Engineer: The target is bacterial large ribosomal subunit protein bL9: MDVILMQSVDNLGGMGETVSVSRGYARNYLIPQGLAMVASDGARKVVEQHMKIEAKRDLVHKASAETLAAQIGELSCTLTVQADDDDNLFGSVGAREIATGISTDAVTIERRQIVLEEPIKQLGVYTVPVKLHAEVAMDAKVWVVRA

The starting minibinder is: SDSEESEEAVEEIEKEGKEDARKKVEAGKMTVEVAKQLAEKYFDKLKKVASAKRAERLGQKLFRKFMKLERRAKKAKKREKKKNQ

Predicted starting complex, target first:
């Protein structure tokens, strides 16, 4: 049975792809969950229209994020931490601490928006990318200093 | 050549930054906020003569140096105060 995916489905395909699946899988899982439609010219047009709307929404969200980045200008924070004589932190600074430190009343930055590959374990100054949108990021300057 | 001139400029900026920090310590004016201000000043100078990545790395190295100088000055003041009591 051929179906058109309404969104990405793991191990099956992406939005707008036509895939062949068992009739039971389609009728008892994919279609009732809104993950796919029976393949037809009408269904294909519905999916194409849906994809066009989603693309337009993403462009608007991207433009809004670009405007926000320009309005913010700079993100920075100073984190006061405990460290040993070799400037090593007793703990570490992660995305949570950075997100809290750079957030303001006007702009809330969440942990998931912080691009940090490894926790910060030493005093210093760090440039940490902050995602405002999938294609829009700005840098935060994070000063990690001794208490 | 162009590479040699850029390297000379970087070296002079680093030397200037270390001297600036040393003077702040000698004047008793070195604080965390002054160290941050110096680091920003020399980040801006390094960006004009080096790649963004290299300027960032060198500026971070300078900031760590400034923070070590600040800490040494703070410890020296504490020892002098204790000695005078």
């Amino acid at each position: 049975m051929d179906v058109i995916l309404m969104q990405s489905v793991d191990n099956l395909g992406g939005m707008g792809e036509t895939v062949s699946v068992s009739r039971g899988y389609a009728r008892n899982y994919l279609i009732p969950q809104g993950l796919a439609m029976v393949a037809s010219d009408g269904a294909r047009k519905v999916v194409e229209q849906h994809m066009k709307i989603e693309a337009k929404r993403d462009l608007v969200h991207k433009a809004s994020a670009e405007t926000l980045a320009a309005q913010i200008g700079e993100l920075s924070c100073t984190l006061t931490v405990q460290a040993d004589d070799d400037d090593n932190l007793f703990g570490s600074v992660g995305a949570r601490e950075i997100a809290t430190g750079i957030s303001t009343d006007a702009v809330t930055i969440e942990r998931r928006q912080i691009v940090l590959e490894e926790p910060i374990k030493q005093l210093g100054v760090y440039t940490v990318p902050v995602k405002l949108h999938a294609e829009v990021a700005m840098d935060a300057k994070v000063w990690v200093v001794r208490a | 050549s162009d590479s040699e001139e850029s390297e000379e400029a970087v070296e002079e900026i680093e030397k200037e930054g270390k001297e600036d920090a040393r003077k702040k310590v000698e004047a008793g004016k070195m604080t965390v906020e002054v160290a941050k201000q110096l680091a920003e000043k020399y980040f801006d100078k390094l960006k004009k003569v080096a790649s963004a990545k290299r300027a960032e790395r060198l500026g971070q190295k300078l900031f760590r140096k400034f923070m070590k100088l600040e800490r040494r000055a703070k410890k020296a003041k504490k020892r002098e105060k204790k000695k005078n009591q």

Analyst: All structures and effects here come from computation, not from experiment.

Engineer: What does F43Y+K68I do to the binder?

Analyst: Predicted binding is reduced relative to the start. F43, on binder helix 2, rests against target V125, while K68, on helix 3, only grazes target D87. The replacements add a hydroxyl beside a nonpolar contact and remove a positive charge, but the variant cannot be placed reliably, so its contacts are unknown.

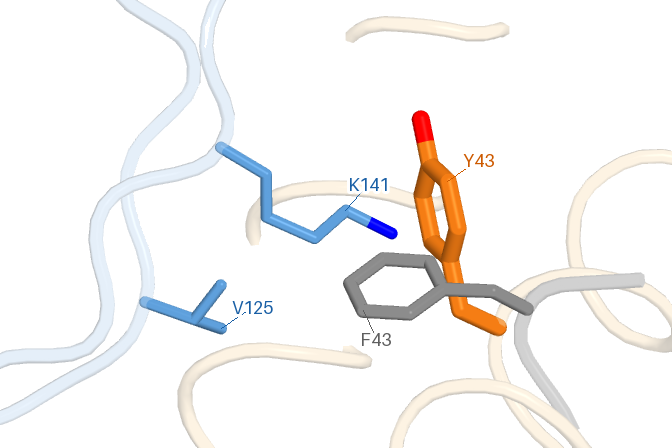
F43Y near target V125 and K141, with the old side chain gray, the new one orange and target residues blue. Only one of the repeated predictions is pictured each time, with dashes for its possible hydrogen bonds; the text goes by what most predictions agree on, which may be fewer bonds.

Engineer: What about K68L+R71I?

Analyst: It is predicted to bind more weakly than the start. Binder R71 forms a salt bridge with target D85 and lies against target R146, despite their like charges. The new arrangement is uncertain, but neither aliphatic replacement can pair with the target's acidic loop.

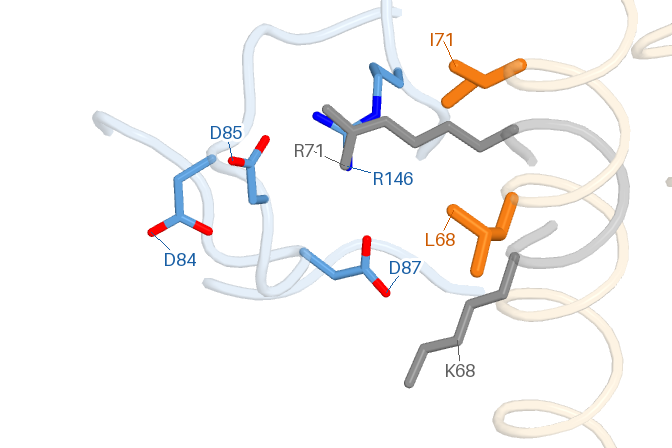
K68L+R71I beside target D84, D85, D87 and R146.

Engineer: And E56K+Q60Y, earlier in helix 3?

Analyst: That is expected to hurt. Binder E56 hydrogen-bonds to target T127, and Q60 to the backbone of target V125. Reversing a charge and adding a ring may disturb these bonds to the strand, though no dependable model shows it.

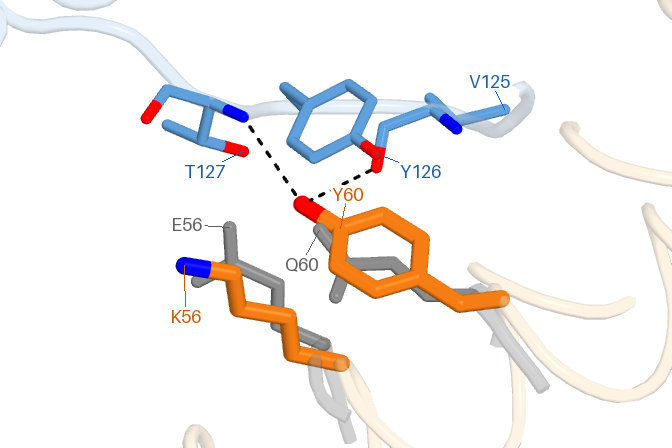
E56K+Q60Y with target V125, Y126 and T127.

Engineer: How does F63W+M67W fare?

Analyst: Predicted binding is greatly reduced. Binder F63 covers a patch formed by target G124, V125, W143 and V145, and M67 just reaches its edge at V145. The variant has no clear placement; the paired tryptophans may be too bulky to fit.

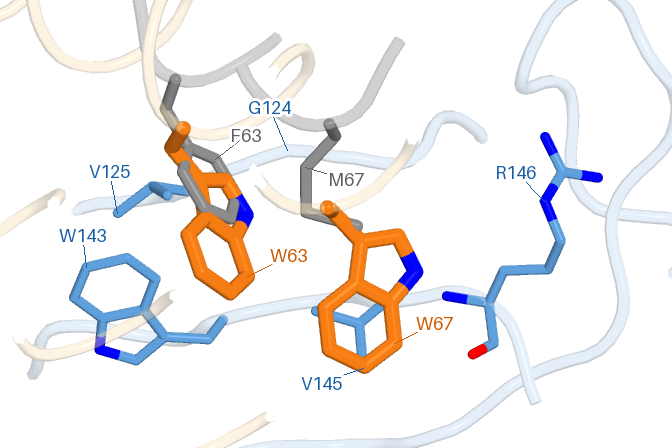
F63W+M67W with target G124, V125, W143 and V145.

Engineer: What happens with F63Q+R64N?

Analyst: It is predicted to bind far more weakly, leaving the start as the running best. Binder R64 forms a salt bridge with target D87 and hydrogen-bonds to target Q122 and the L123 backbone. Asparagine lacks that reach and charge, and glutamine is a polar substitute for the F63 ring. With no reliable complex, either could be responsible.

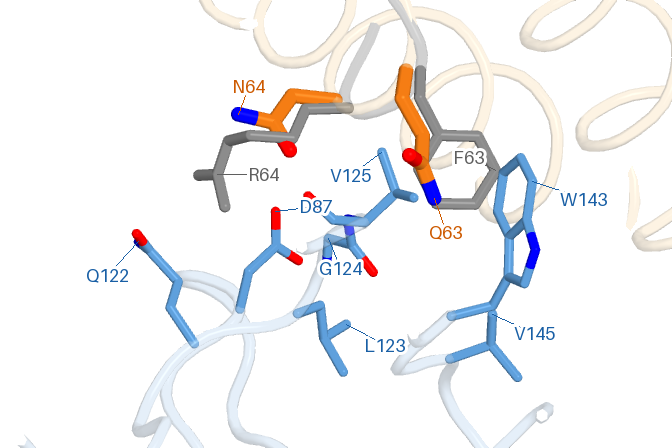
F63Q+R64N laid onto the earlier pose, near target D87, Q122, V125 and W143.

Engineer: And V32W+R64T?

Analyst: Predicted binding is improved, and this becomes the running best. On helix 2, W32 keeps valine's contact with target V145 and extends to target T78. T64 gives up arginine's polar bonds and only skims target D87, L123 and G124. Elsewhere, binder E56 settles against target T127, and binder K47 nears the like-charged target K141. The added packing may outweigh the lost bonds, but neither replacement is isolated.

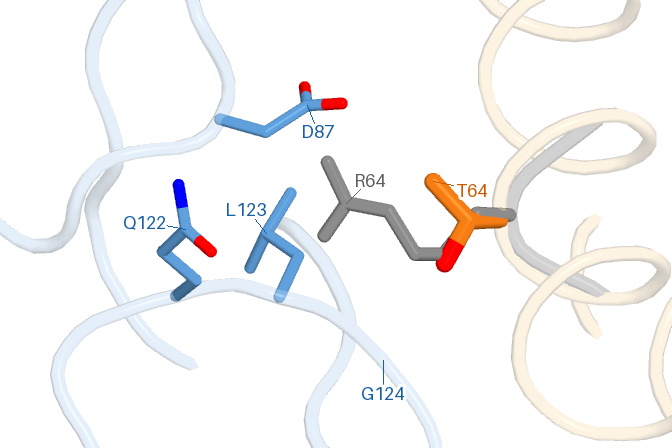
R64T beside target D87, Q122, L123 and G124.

Engineer: From there, what does W32M+E56F do?

Analyst: It is expected to hurt. M32 still meets target V145 but no longer T78. F56 lies against target V125 and Y126, giving up glutamate's hydrogen bond to T127. The new aromatic contact apparently does not repay those losses.

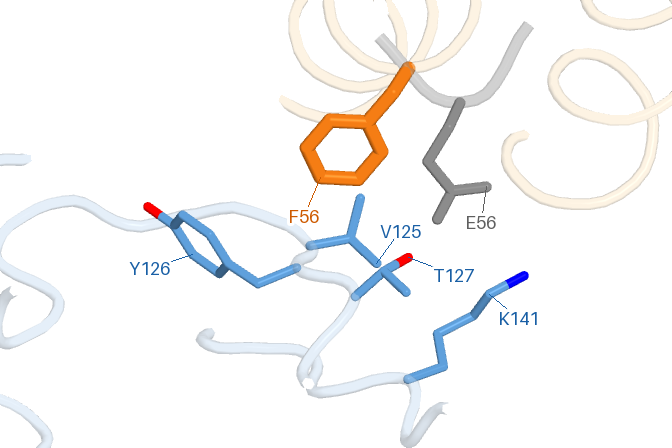
E56F with target V125, Y126, T127 and K141.

Engineer: How about E56R+Q60R?

Analyst: Predicted binding falls sharply, and no trustworthy arrangement emerges. The side chains that bond to target T127 and the V125 backbone both become long and positive. They may fit that strand poorly or be repelled by nearby target K141.

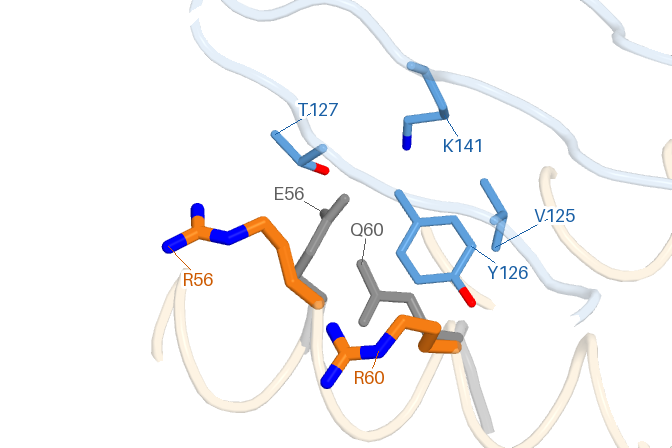
E56R+Q60R laid onto the earlier pose, near target V125, T127 and K141.

Engineer: What comes of E40K+F43W on helix 2?

Analyst: This variant is predicted to bind more weakly. K40 leans on target W143 as glutamate does. At binder position 43, tryptophan keeps target V125 but exchanges W143 for K141. Losing that aromatic contact could matter, as could adding positive charge near the target lysine.

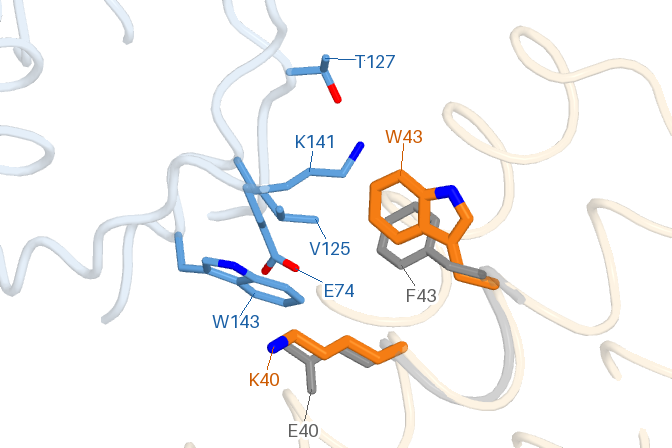
E40K+F43W with target V125, K141 and W143.

Engineer: And E40A+K68Y?

Analyst: Predicted binding is much reduced. Alanine removes most of the side chain lying against target W143, while tyrosine replaces a lysine on the fringe of target D87. The variant's placement is unresolved, and the old contacts alone do not explain so large a drop.

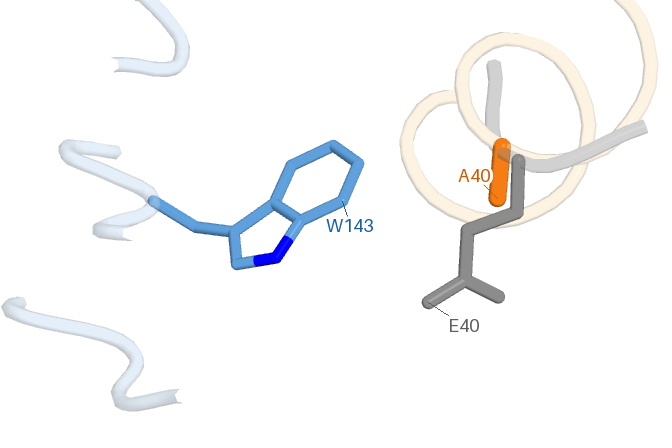
E40A laid onto the earlier pose, beside target W143.

Engineer: What does K36I+E40D give?

Analyst: Predicted binding is essentially unchanged, so the running best stays. I36 loses lysine's hydrogen bond to target T78, but both new side chains still touch target W143, and binder W32 gains contact with target T80. Keeping the target tryptophan covered may be why the pair is tolerated.

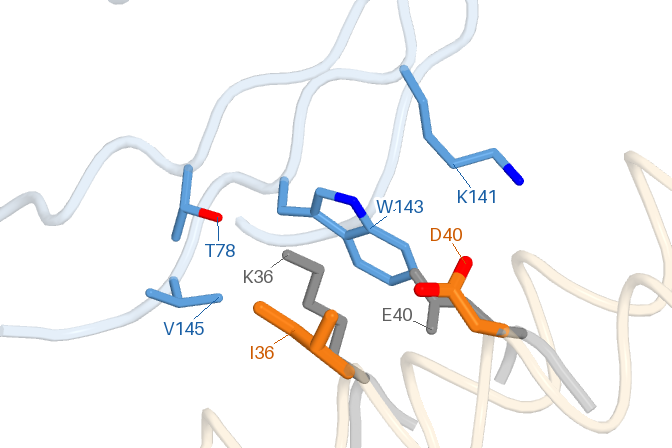
K36I+E40D with target T78, K141, W143 and V145.

Engineer: And K36I+F43Y?

Analyst: That is expected to hurt badly, and the complex cannot be modelled with confidence. In the running best, K36 bonds to target T78 and F43 touches target V125 and W143. K36I is tolerated alongside E40D, whereas both variants containing F43Y lose ground. That casts suspicion on the tyrosine hydroxyl without proving it responsible.

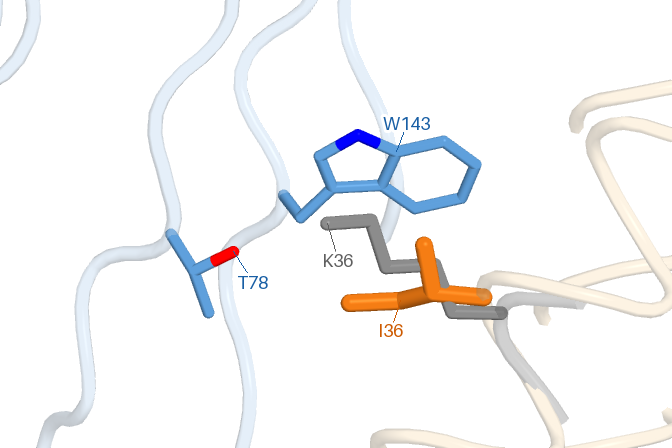
K36I beside target T78 and W143.

Engineer: What about W32V+G59Q?

Analyst: It is predicted to bind more tightly and becomes the running best. Binder G59 has no steady target contact, whereas glutamine reaches from helix 3 to lie on target V125 and hydrogen-bond to K141. Restored V32 keeps target V145 but loses T78. Binder Q60 gains contact with target G124, while F43 leaves target V125 and E56 loses its bond to target T127. The new reach of Q59 plausibly outweighs these losses.

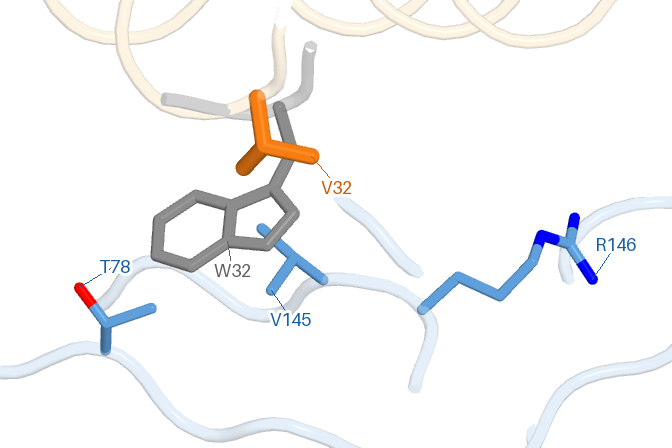
W32V with target T78, V145 and R146.

Engineer: On that design, how does K36M+T64R do?

Analyst: Predicted binding is improved, and both replacements carry forward. M36 lies against target T78 and W143, trading lysine's hydrogen bond for packing. Where T64 hardly reaches target D87, restored R64 meets target Q122 and hydrogen-bonds to Y126 and the L123 backbone. Binder M67 also comes against target L123. Arginine's length and hydrogen-bond donors seem to suit this loop, though methionine may share the credit.

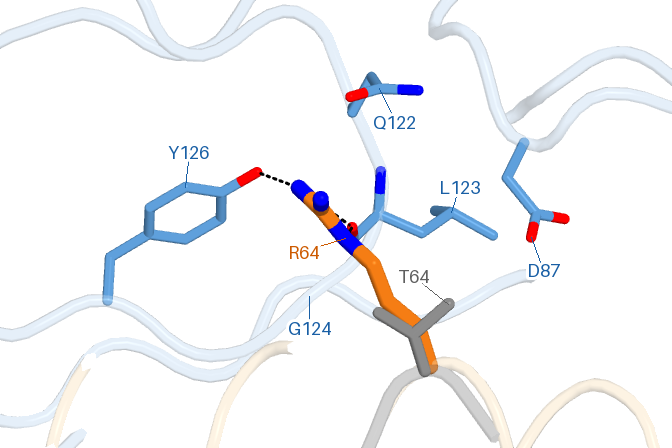
T64R among target D87, Q122, L123 and Y126.

Engineer: What is the effect of Q60V+F63L?

Analyst: Predicted binding is greatly reduced, and the binder sits differently. Q60 bonds to the target V125 backbone and F63 covers the adjoining patch, whereas V60 meets target G42 and A43, and L63 meets target M37, A43 and V46. Losing both the amide and the ring may leave too little to hold the original site.

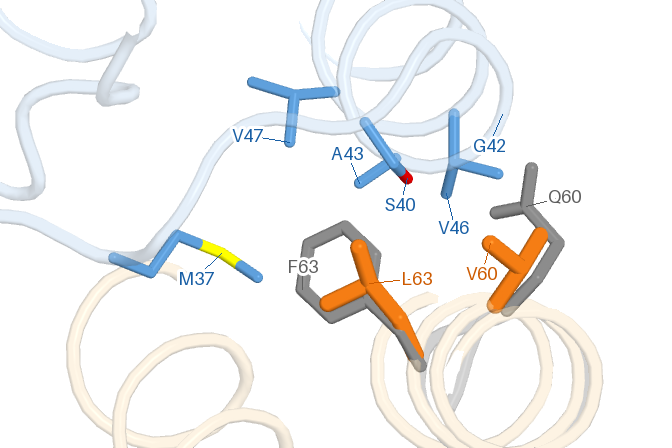
Q60V+F63L with the old binder laid onto the new pose, near target M37, G42, A43 and V46.

Engineer: And F43D+R64F?

Analyst: It is predicted to bind much more weakly. D43 turns a glancing contact with target K141 into a salt bridge, and binder R71 gains one with target D87. But F64 rests against target D87 and Q122 without arginine's hydrogen bonds, while binder Q60 and M67 lose their packing against target G124 and L123. The new charge pairs apparently cannot compensate.

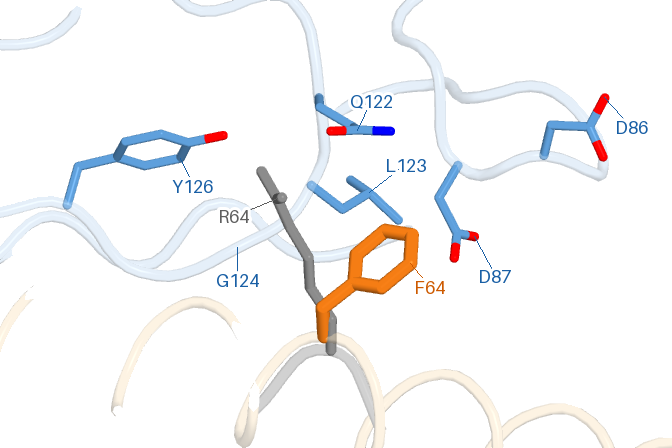
R64F near target D87, Q122, L123 and Y126.

Engineer: How does E40W+R64Y compare?

Analyst: Predicted binding drops steeply. W40 keeps target W143 and adds K141. Y64 hydrogen-bonds to target D87, which also gains a salt bridge from binder K68, but arginine's links to target Q122, L123 and Y126 disappear. As with phenylalanine, a ring here may engage D87 at the expense of more useful contacts.

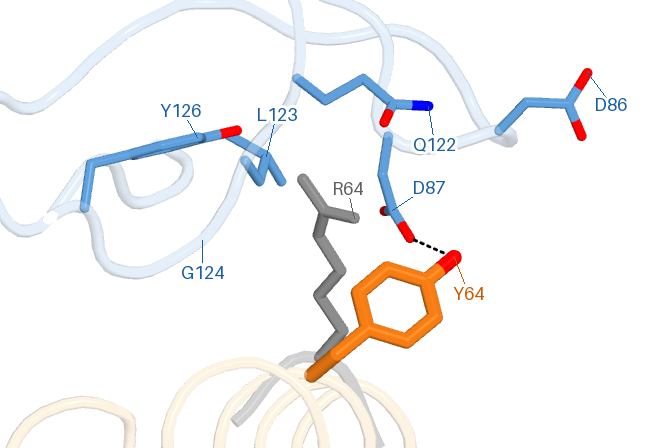
R64Y with target D87, Q122, L123 and Y126.

Engineer: What about F43D+Q59W?

Analyst: That is expected to hurt considerably. W59 spreads over target V125, K141 and W143 but loses glutamine's hydrogen bond to K141. D43, like phenylalanine, scarcely meets that lysine, which now pairs with binder E40. Binder E56 and Q60 also shift their contacts along the strand, suggesting that the bulkier side chain unsettles its neighbours.

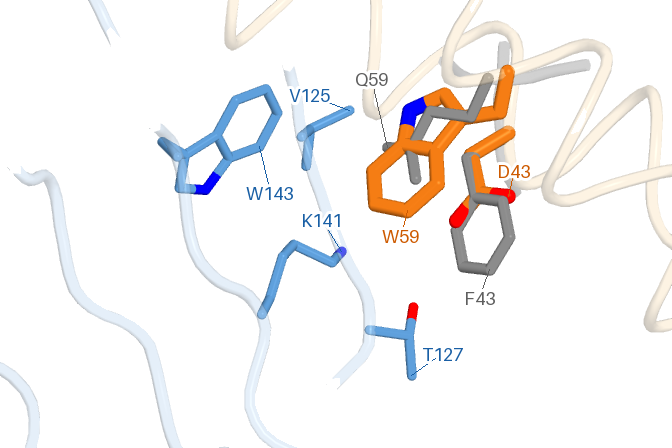
F43D+Q59W with target V125, T127, K141 and W143.

Engineer: And E56Y+Q59W?

Analyst: Predicted binding is far weaker, with no reliable placement. Tyrosine replaces a glutamate that rests on target T127 near the like-charged D139, and tryptophan removes the amide bonded to target K141. Any relief of repulsion seems insufficient. Both Q59W variants fare poorly, though each carries another replacement.

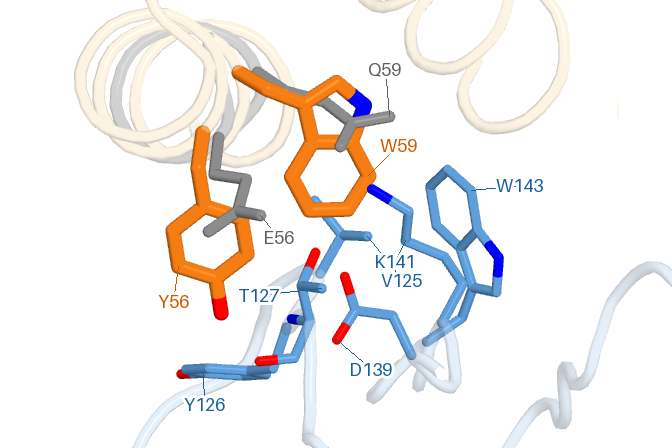
E56Y+Q59W laid onto the earlier pose, near target V125, T127, D139 and K141.

Engineer: Which design ranks highest overall?

Analyst: The one differing from the start by K36M+G59Q, with V32 and R64 both restored. It is predicted to bind far more tightly than the start, and its interface is modelled with confidence.

Its sequence is: SDSEESEEAVEEIEKEGKEDARKKVEAGKMTVEVAMQLAEKYFDKLKKVASAKRAERLQQKLFRKFMKLERRAKKAKKREKKKNQ

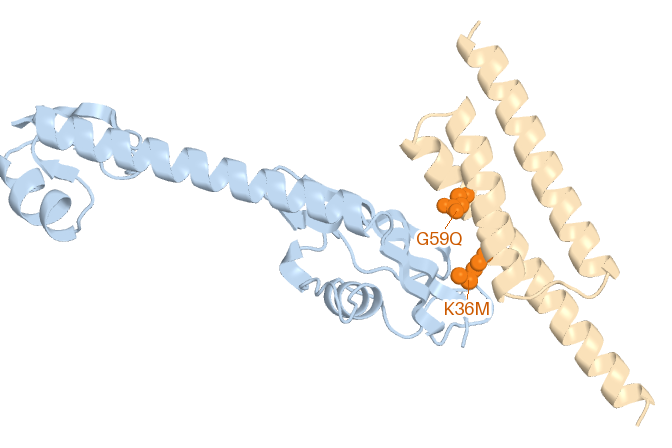
The whole final complex, with the target pale blue, the binder pale orange and the K36M+G59Q side chains as orange spheres.

Engineer: What does this target want from a binder?

Analyst: The predictions favor nonpolar cover for the target's strand surface at V125, W143 and V145. Binder F63 sits at its centre, supported from helix 2 by V32, M36, A39 and the stem of E40. Position 32 can also accommodate tryptophan.

Around that core, they favor flexible hydrogen-bonding side chains: Q59 for target K141, Q60 for the target V125 backbone, and R64 for target Y126 and the L123 backbone, although T64 is workable in some combinations. Binder E56 rests on target T127, M67 on target L123, and R71 pairs with target D85.

Since the replacements come in pairs, the cautions are inferences. The predictions disfavor replacing binder F43, Q60 or F63, putting aromatic rings at 56, 59 or 64, adding positive charge at 40 or 56, and removing it from 68 and 71 near the target's acidic loop. Extra bulk or a new salt bridge is not expected to guarantee tighter binding when existing packing and hydrogen bonds are lost to make room for it.